Designing a minibinder against a LytTR-type domain

The chemical problem at this site was how to cover a protein face where greasy, aromatic and charged side chains sit close together. The target was an HTH LytTR-type domain-containing protein from Draconibacterium, possibly just one domain of it. A partner has to bury the nonpolar patches without leaving nearby polar groups stranded.

Target sequence: MQRIIITTARYSELVNTQTIVYCKAEGSYTRLVLENNKQILISRNLSWLENFIESSLFIRPHRSFLVNLGYINRVFVNEGKIGLTKGVDIPVSRYKSKQVLEALHKFCLE

Starting binder, 63 residues: DEEERVRRLVAEVASSYDPRGDNRTFSRLTRSARARLNPRQRRRFDAGMTEFVNERDAAEAEQ

The starting binder set its third helix against the target's Tyr29, Leu41, Ile42 and Ser43. Its second helix also met that tyrosine, while a loop reached the target's Lys24, Glu26 and Arg31. All structures and binding outcomes here were computed, and none was measured. A script chose the replacements, always in the binder and always on the best design so far, called the working design.

1. The first design put aspartate in place of Ser27, leucine in place of Arg34 and isoleucine in place of Asp46. It was predicted to bind much less strongly than the start. Ser27 had hydrogen-bonded to the backbone of the target's Gly27, Arg34 had rested on the target's Ser28, and Asp46 had hydrogen-bonded to the target's Tyr29. Isoleucine cannot supply that last bond, but no reliable complex emerged to show which replacement mattered.

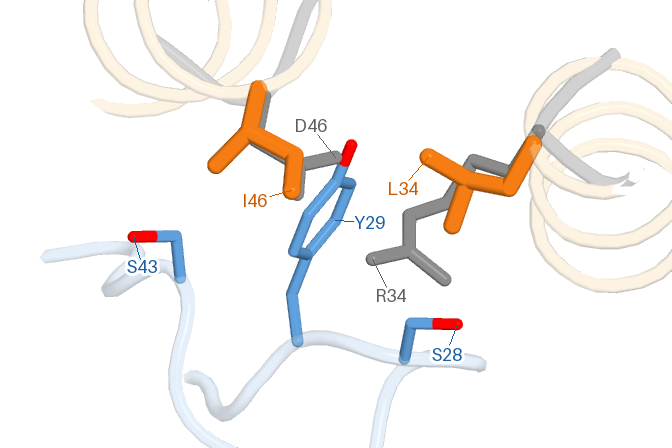
Isoleucine in place of Asp46 and leucine in place of Arg34, overlaid on the earlier pose near the target's Ser28, Tyr29 and Ser43, with old side chains gray, new ones orange and target residues blue. These views use one predicted model apiece and draw its polar contacts as dashes; the description keeps to bonds found in a majority of the models.

2. With glutamine in place of Thr50 and aspartate in place of Glu55, the design looked like a far worse binder in the prediction. Thr50 had nestled against the target's Leu41, Ile42 and Ser43, whereas Glu55 only grazed the target's Arg10. The longer, polar glutamine was the likelier culprit, though the model could not place the binder with confidence.

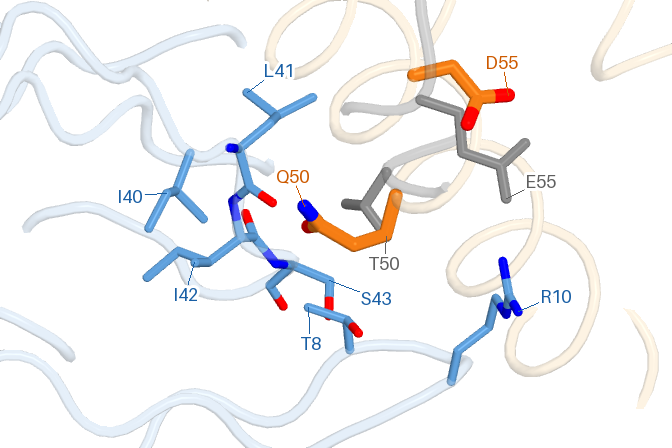
Glutamine in place of Thr50 and aspartate in place of Glu55, overlaid on the earlier pose near the target's Arg10, Leu41, Ile42 and Ser43.

3. Methionine in place of Pro19, tyrosine in place of Phe26 and arginine in place of Ala47 gave a design predicted to be a much poorer binder. Pro19 had made a backbone hydrogen bond to the target's Arg31, Phe26 had leaned on the target's Tyr29, and Ala47 had lacked a steady partner. Without a trustworthy pose, the cause stayed open.

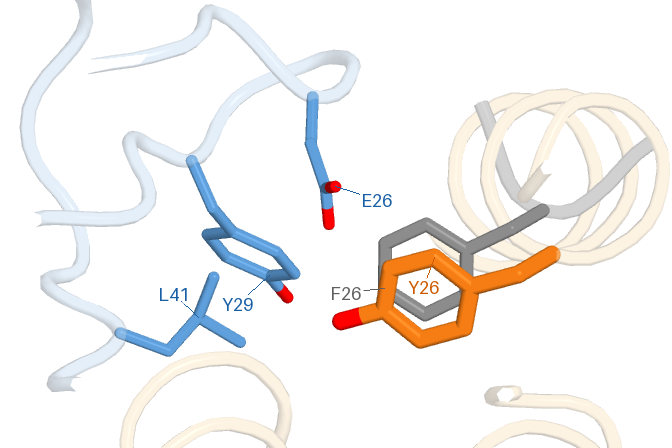
Tyrosine in place of Phe26, with the target's Glu26, Tyr29 and Leu41.

4. For glutamate in place of Pro19, tryptophan in place of Phe26 and lysine in place of Arg34, the predicted outcome was a loss of affinity. Tryptophan kept the target's Tyr29 and reached its Leu41, and the binder's Asp57 gained a salt bridge to the target's Arg31. However, position 19 let go, lysine only brushed the target's Ser28, and the binder's Asn23 and Ser27 lost their hydrogen bonds. The loosened loop may have outweighed the gains.

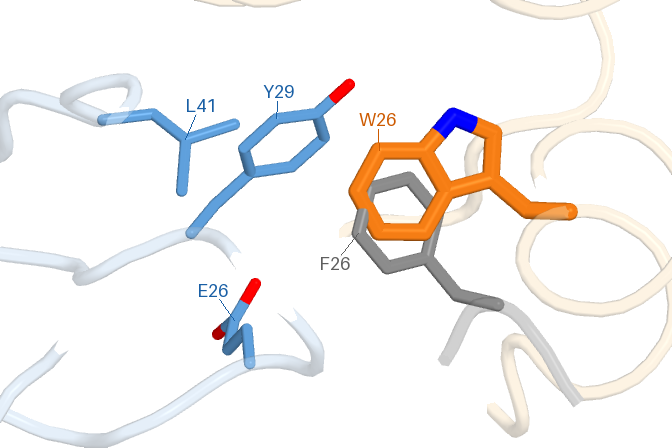
Tryptophan in place of Phe26, with the target's Glu26, Tyr29 and Leu41.

5. After phenylalanine in place of Tyr17, proline in place of Asp22 and leucine in place of Ala47, the binder was expected to bind about as before. Phenylalanine gave up the hydrogen bond to the target's Arg31 but added packing on its Leu41. Proline lost the backbone bond to the target's Lys24, and leucine lightly touched the target's Thr7 to Ala9. Elsewhere, the binder's Glu51 paired with the target's Arg10, while its Ser27 lost a hydrogen bond. The trades apparently cancelled, and the start remained the working design.

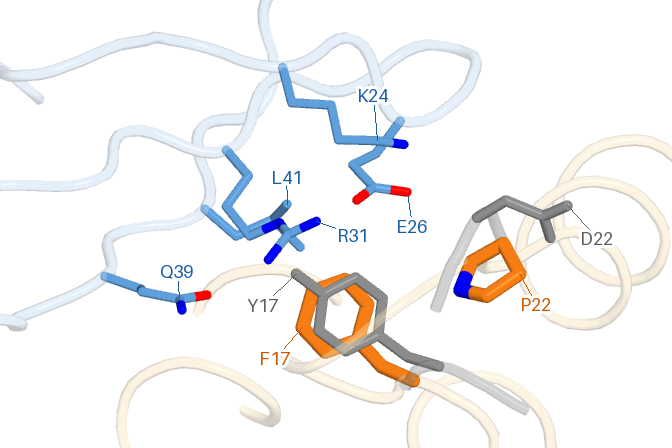
Phenylalanine in place of Tyr17 and proline in place of Asp22, with the target's Lys24, Glu26, Arg31 and Leu41.

6. With leucine in place of Tyr17, glutamate in place of Asp46 and methionine in place of Thr50, binding was predicted to be far poorer. No dependable complex was obtained. Leucine removed the hydroxyl that had bonded to the target's Arg31, and the other replacements lengthened side chains already touching the target's Tyr29 or Leu41, so crowding was one possibility.

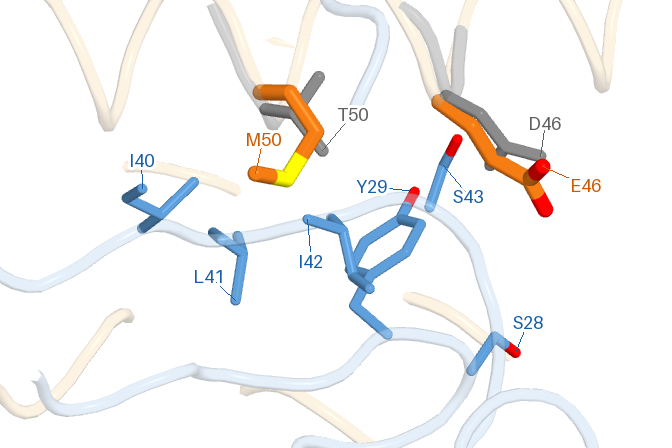
Methionine in place of Thr50 and glutamate in place of Asp46, overlaid on the earlier pose near the target's Tyr29, Leu41 and Ser43.

7. This design had isoleucine in place of Ser27 and histidine in place of Asp46, and was predicted to bind more strongly than the working design. Isoleucine traded serine's hydrogen bond for packing on the target's Glu26 and Gly27. Histidine kept both the bond and the packing with the target's Tyr29, which the binder's Thr50 now touched too. A polar ring plausibly suited that tyrosine, though neither replacement was tested alone. Both were carried forward.

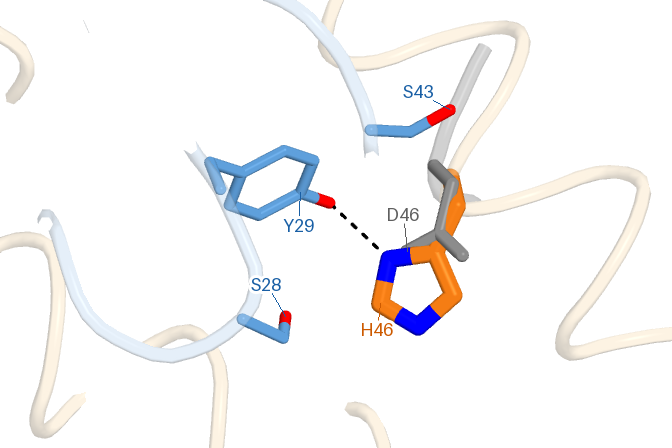
Histidine in place of Asp46, with the target's Ser28, Tyr29 and Ser43.

8. With leucine in place of Met49, tyrosine in place of Thr50 and tryptophan in place of Val53, the modelled design looked like a much worse binder. The original side chains had together covered the target's Tyr29 and Leu41 to Ser43. Two large rings may not have fitted there, but the pose was too uncertain to confirm it.

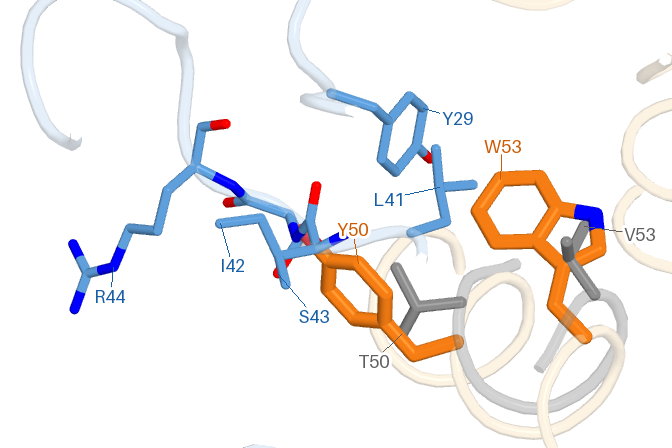
Tyrosine in place of Thr50 and tryptophan in place of Val53, overlaid on the earlier pose near the target's Tyr29, Leu41 and Ser43.

9. Arginine in place of Glu12, leucine in place of Ala47 and phenylalanine in place of Asp57 made a predicted better binder. Aspartate had hardly reached the target's Gln39, whereas phenylalanine lay against both that residue and the target's Ile40. Leucine skimmed the target's Thr7 to Ala9, and position 12 had no lasting contact before or after. The added aromatic packing was the likeliest explanation, although it was not isolated. All three joined the working design.

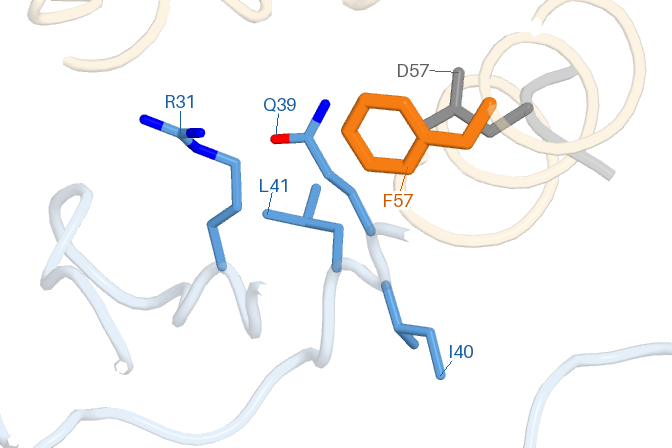
Phenylalanine in place of Asp57, with the target's Arg31, Gln39, Ile40 and Leu41.

10. For glutamine in place of Arg36, leucine in place of Gly48 and glutamine in place of Met49, the prediction was a drop in affinity. Position 36 stayed clear of the target, leucine just reached the target's Ala9, and Gln49 still packed on the target's Tyr29. The contacts did not explain the drop, though an amide may cover a ring less well than methionine.

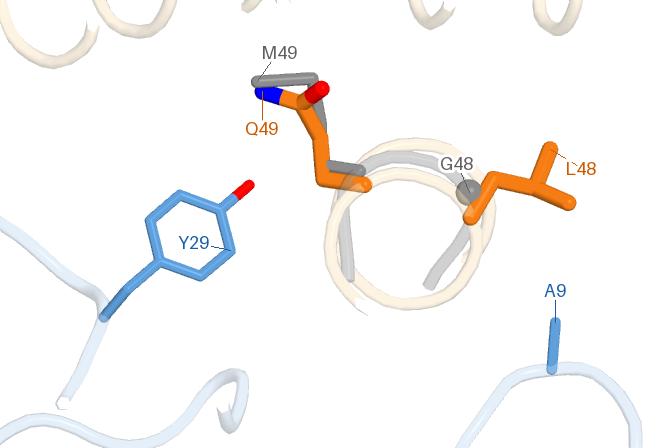
Glutamine in place of Met49 and leucine in place of Gly48, with the target's Ala9 and Tyr29.

11. After isoleucine in place of Phe26 and leucine in place of Glu51, the binder was expected to bind much more loosely. Isoleucine lost the contact with the target's Tyr29, and the binder's Tyr17 and Asp22 lost contacts as well. Leucine still lay against the target's Arg10 but offered no complementary charge. Either missing ring packing or the missing acid could have contributed.

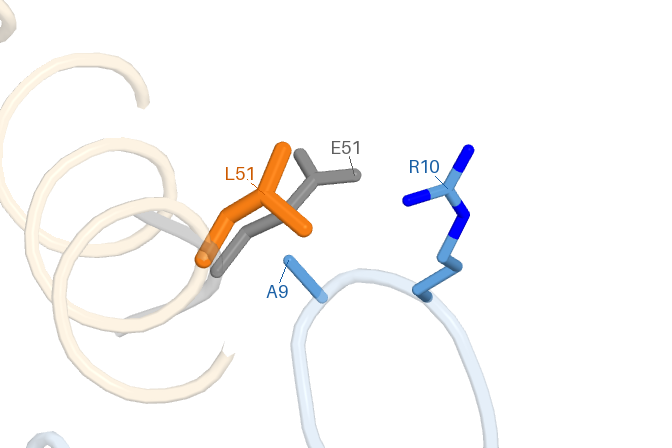
Leucine in place of Glu51, with the target's Ala9 and Arg10.

12. With lysine in place of Asn23, serine in place of His46 and glutamine in place of Thr50, predicted binding was far poorer. Lysine lost the hydrogen bond to the target's Glu26 and brought a positive charge near its Arg31. Serine scarcely reached the target's Tyr29. Glutamine bonded to the target's Thr7 backbone and Ser43 but left its Tyr29 and Leu41. The new hydrogen bonds apparently did not repay these losses.

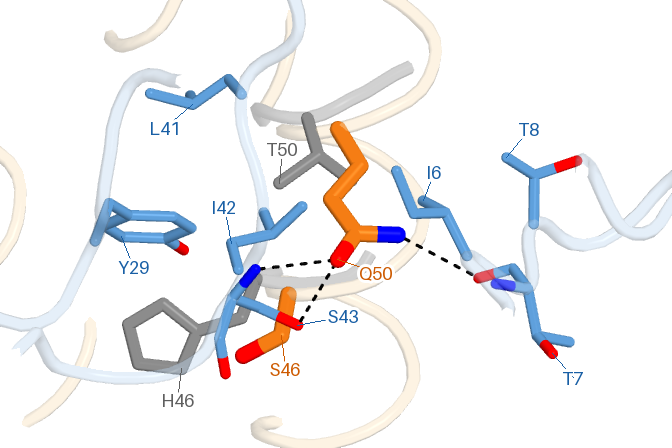
Glutamine in place of Thr50 and serine in place of His46, with the target's Thr7, Tyr29, Leu41 and Ser43.

13. The design with threonine in place of Asn23, leucine in place of Gly48 and valine in place of Thr50 was computed to bind more strongly than the working design. Threonine preserved the bond to the target's Glu26, and leucine packed on the target's Ala9. Valine, shaped like threonine but nonpolar, kept the old contacts and added the target's Thr8. The binder's Leu47 gained a backbone-to-backbone hydrogen bond with the target's Ala9, while its Pro19 and Asp22 lost their backbone bonds. Closer seating of the third helix probably helped, and all three replacements were kept.

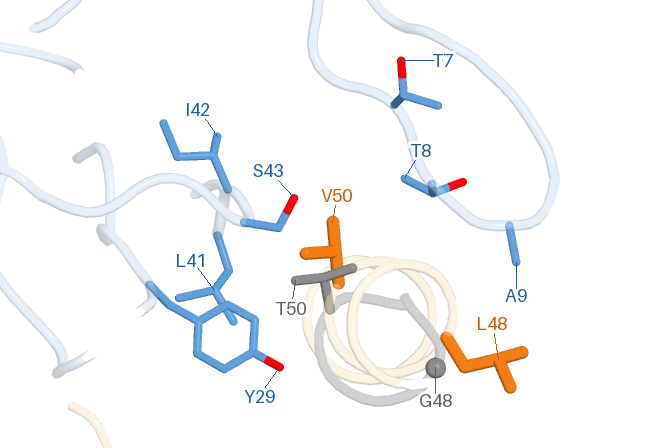
Valine in place of Thr50 and leucine in place of Gly48, with the target's Thr8, Ala9, Tyr29 and Leu41.

14. With glutamine in place of Val50 and valine in place of Phe57, the design looked like a far worse binder in the model. Glutamine again bonded to the target's Thr7 and Ser43 at the expense of packing on its Tyr29 and Leu41. Phenylalanine had spanned the target's Arg31, Gln39 and Ile40, while valine only grazed that glutamine. Reduced burial at both positions was a plausible cause.

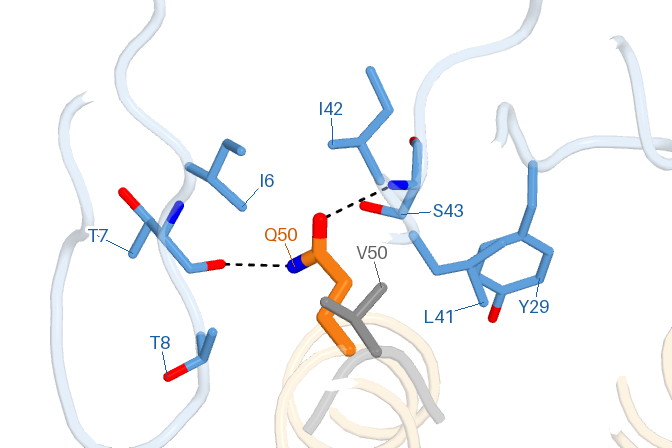
Glutamine in place of Val50, with the target's Thr7, Tyr29, Leu41 and Ser43.

15. Methionine in place of Pro19, leucine in place of Arg44 and tryptophan in place of Phe57 gave a predicted poorer binder. Methionine and tryptophan kept the old contacts and extended them to the target's Gln39 and Leu41, respectively, while position 44 lost only a faint touch on the target's Ala9. Contacts did not account for this result, although losing proline may have made the loop floppier.

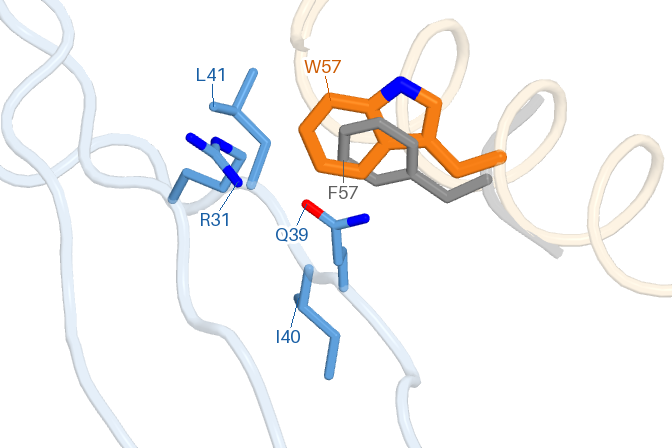
Tryptophan in place of Phe57, with the target's Arg31, Gln39, Ile40 and Leu41.

16. For proline in place of Glu51 and aspartate in place of Asn54, the predicted outcome was a large loss of affinity. The binder took a different pose, losing Glu51's packing on the target's Ala9 and Arg10 and Asn54's hydrogen bond to the backbone of the target's Leu41. Proline tends to disrupt helices, and aspartate lacks asparagine's hydrogen-bond donor, so either could have been responsible.

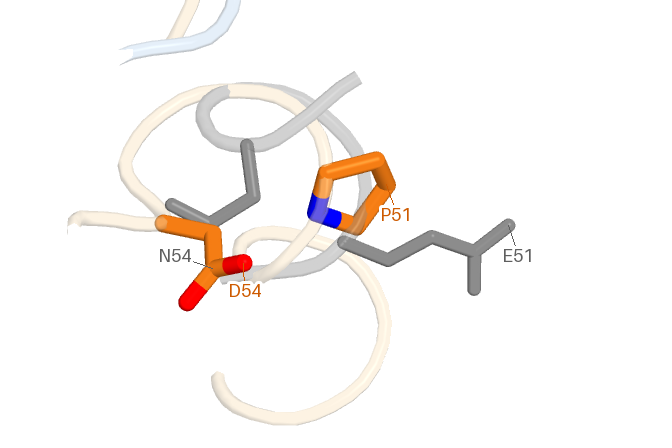
Aspartate in place of Asn54 and proline in place of Glu51, with the old binder overlaid on the new pose and no target residue near enough to draw.

17. After arginine in place of Thr23, leucine in place of His46 and alanine in place of Phe57, the binder was predicted to hold on far more loosely. The old residues had bonded to the target's Glu26 and Tyr29 and covered its Gln39 and Ile40. All these anchors changed at once, and no credible pose remained to separate their effects.

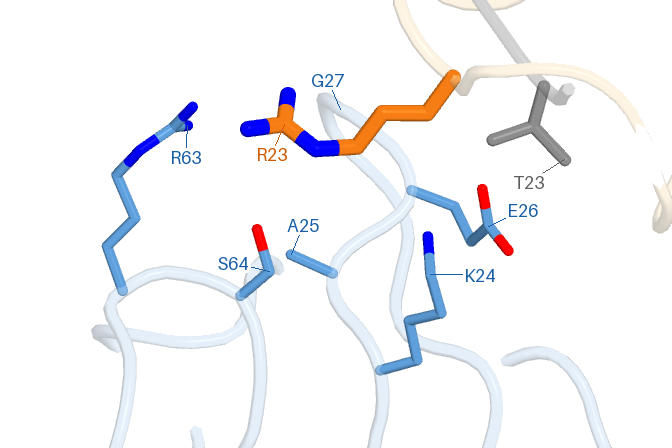
Arginine in place of Thr23, overlaid on the earlier pose near the target's Lys24, Glu26 and Gly27.

18. With aspartate in place of Thr30, glutamine in place of Glu51 and glycine in place of Phe57, binding was expected to be much poorer. Aspartate gained a hydrogen bond to the target's Tyr29, but the binder's His46 lost its own and bonded to the target's Ser28 instead. Glutamine moved off the target's Arg10, and glycine held no steady contact. Losing the phenylalanine ring probably contributed.

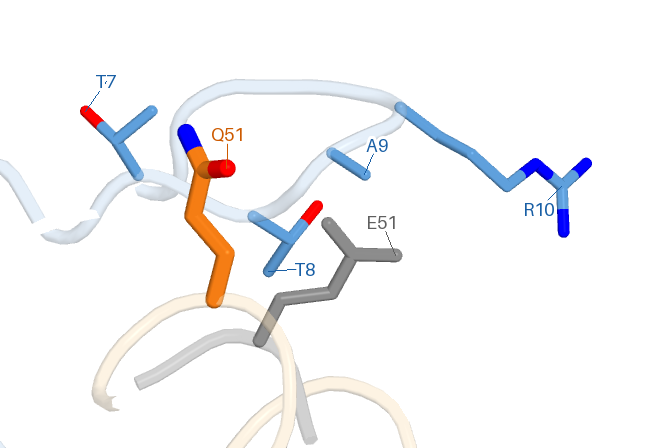
Glutamine in place of Glu51, with the target's Thr8, Ala9 and Arg10.

19. The design with histidine in place of Tyr17, glutamate in place of Met49 and isoleucine in place of Glu51 was predicted to bind much less strongly. Tyr17 had bonded to the target's Glu26, Met49 had packed on its Tyr29, and Glu51 had lain against its Ala9 and Arg10. Adding charge beside the ring and removing it beside the arginine may both have hurt, but the complex could not be modelled reliably.

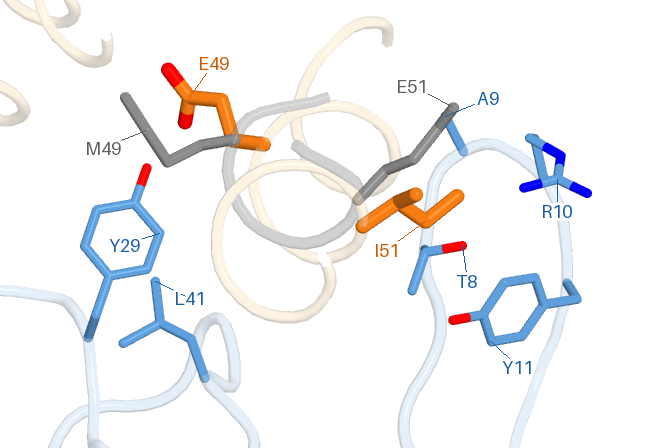
Isoleucine in place of Glu51 and glutamate in place of Met49, overlaid on the earlier pose near the target's Ala9, Arg10 and Tyr29.

The best overall was design 13, which had a confidently modelled interface and was predicted to bind far better than the start. It carried Arg12, Thr23, Ile27, His46, Leu47, Leu48, Val50 and Phe57.

Final binder: DEEERVRRLVARVASSYDPRGDTRTFIRLTRSARARLNPRQRRRFHLLMVEFVNERFAAEAEQ

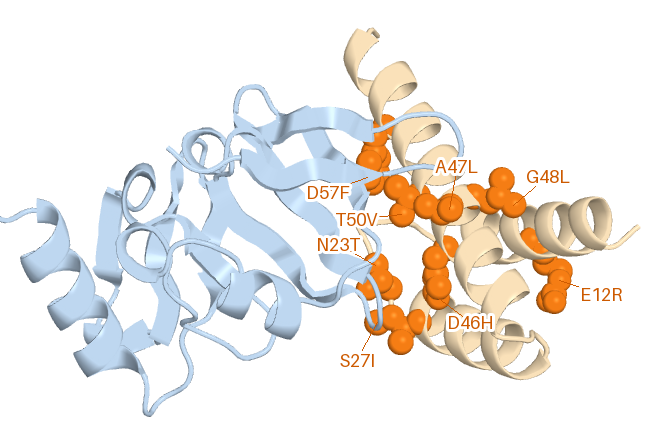
The final complex, with the target pale blue, the binder pale orange and side chains that differ from the start as orange spheres.

Since replacements always came in groups, the preferences of single positions remain inferences. The predictions favored a compact nonpolar side chain at binder position 50, with valine fitting among the target's Thr8, Tyr29 and Leu41 to Ser43. Around the target's Tyr29 they favored the binder's Phe26 and Met49 for packing and His46 for both packing and hydrogen bonding. Along the third helix, the preferred binder had Leu47 and Leu48 against the target's Ala9, Val53 and Asn54 on its Leu41, the acidic Glu51 and Glu55 beside its Arg10, and Phe57 over its Arg31, Gln39 and Ile40. The target's Glu26 was served by hydrogen bonds from the binder's Tyr17 and Thr23 and packing from Ile27.

The predictions disfavored designs with long or bulky side chains at binder position 50, small ones at 57, positive charge at 23, or no acid at 51. Extra hydrogen bonds did not rescue designs that gave up packing on the target's Tyr29 and Leu41.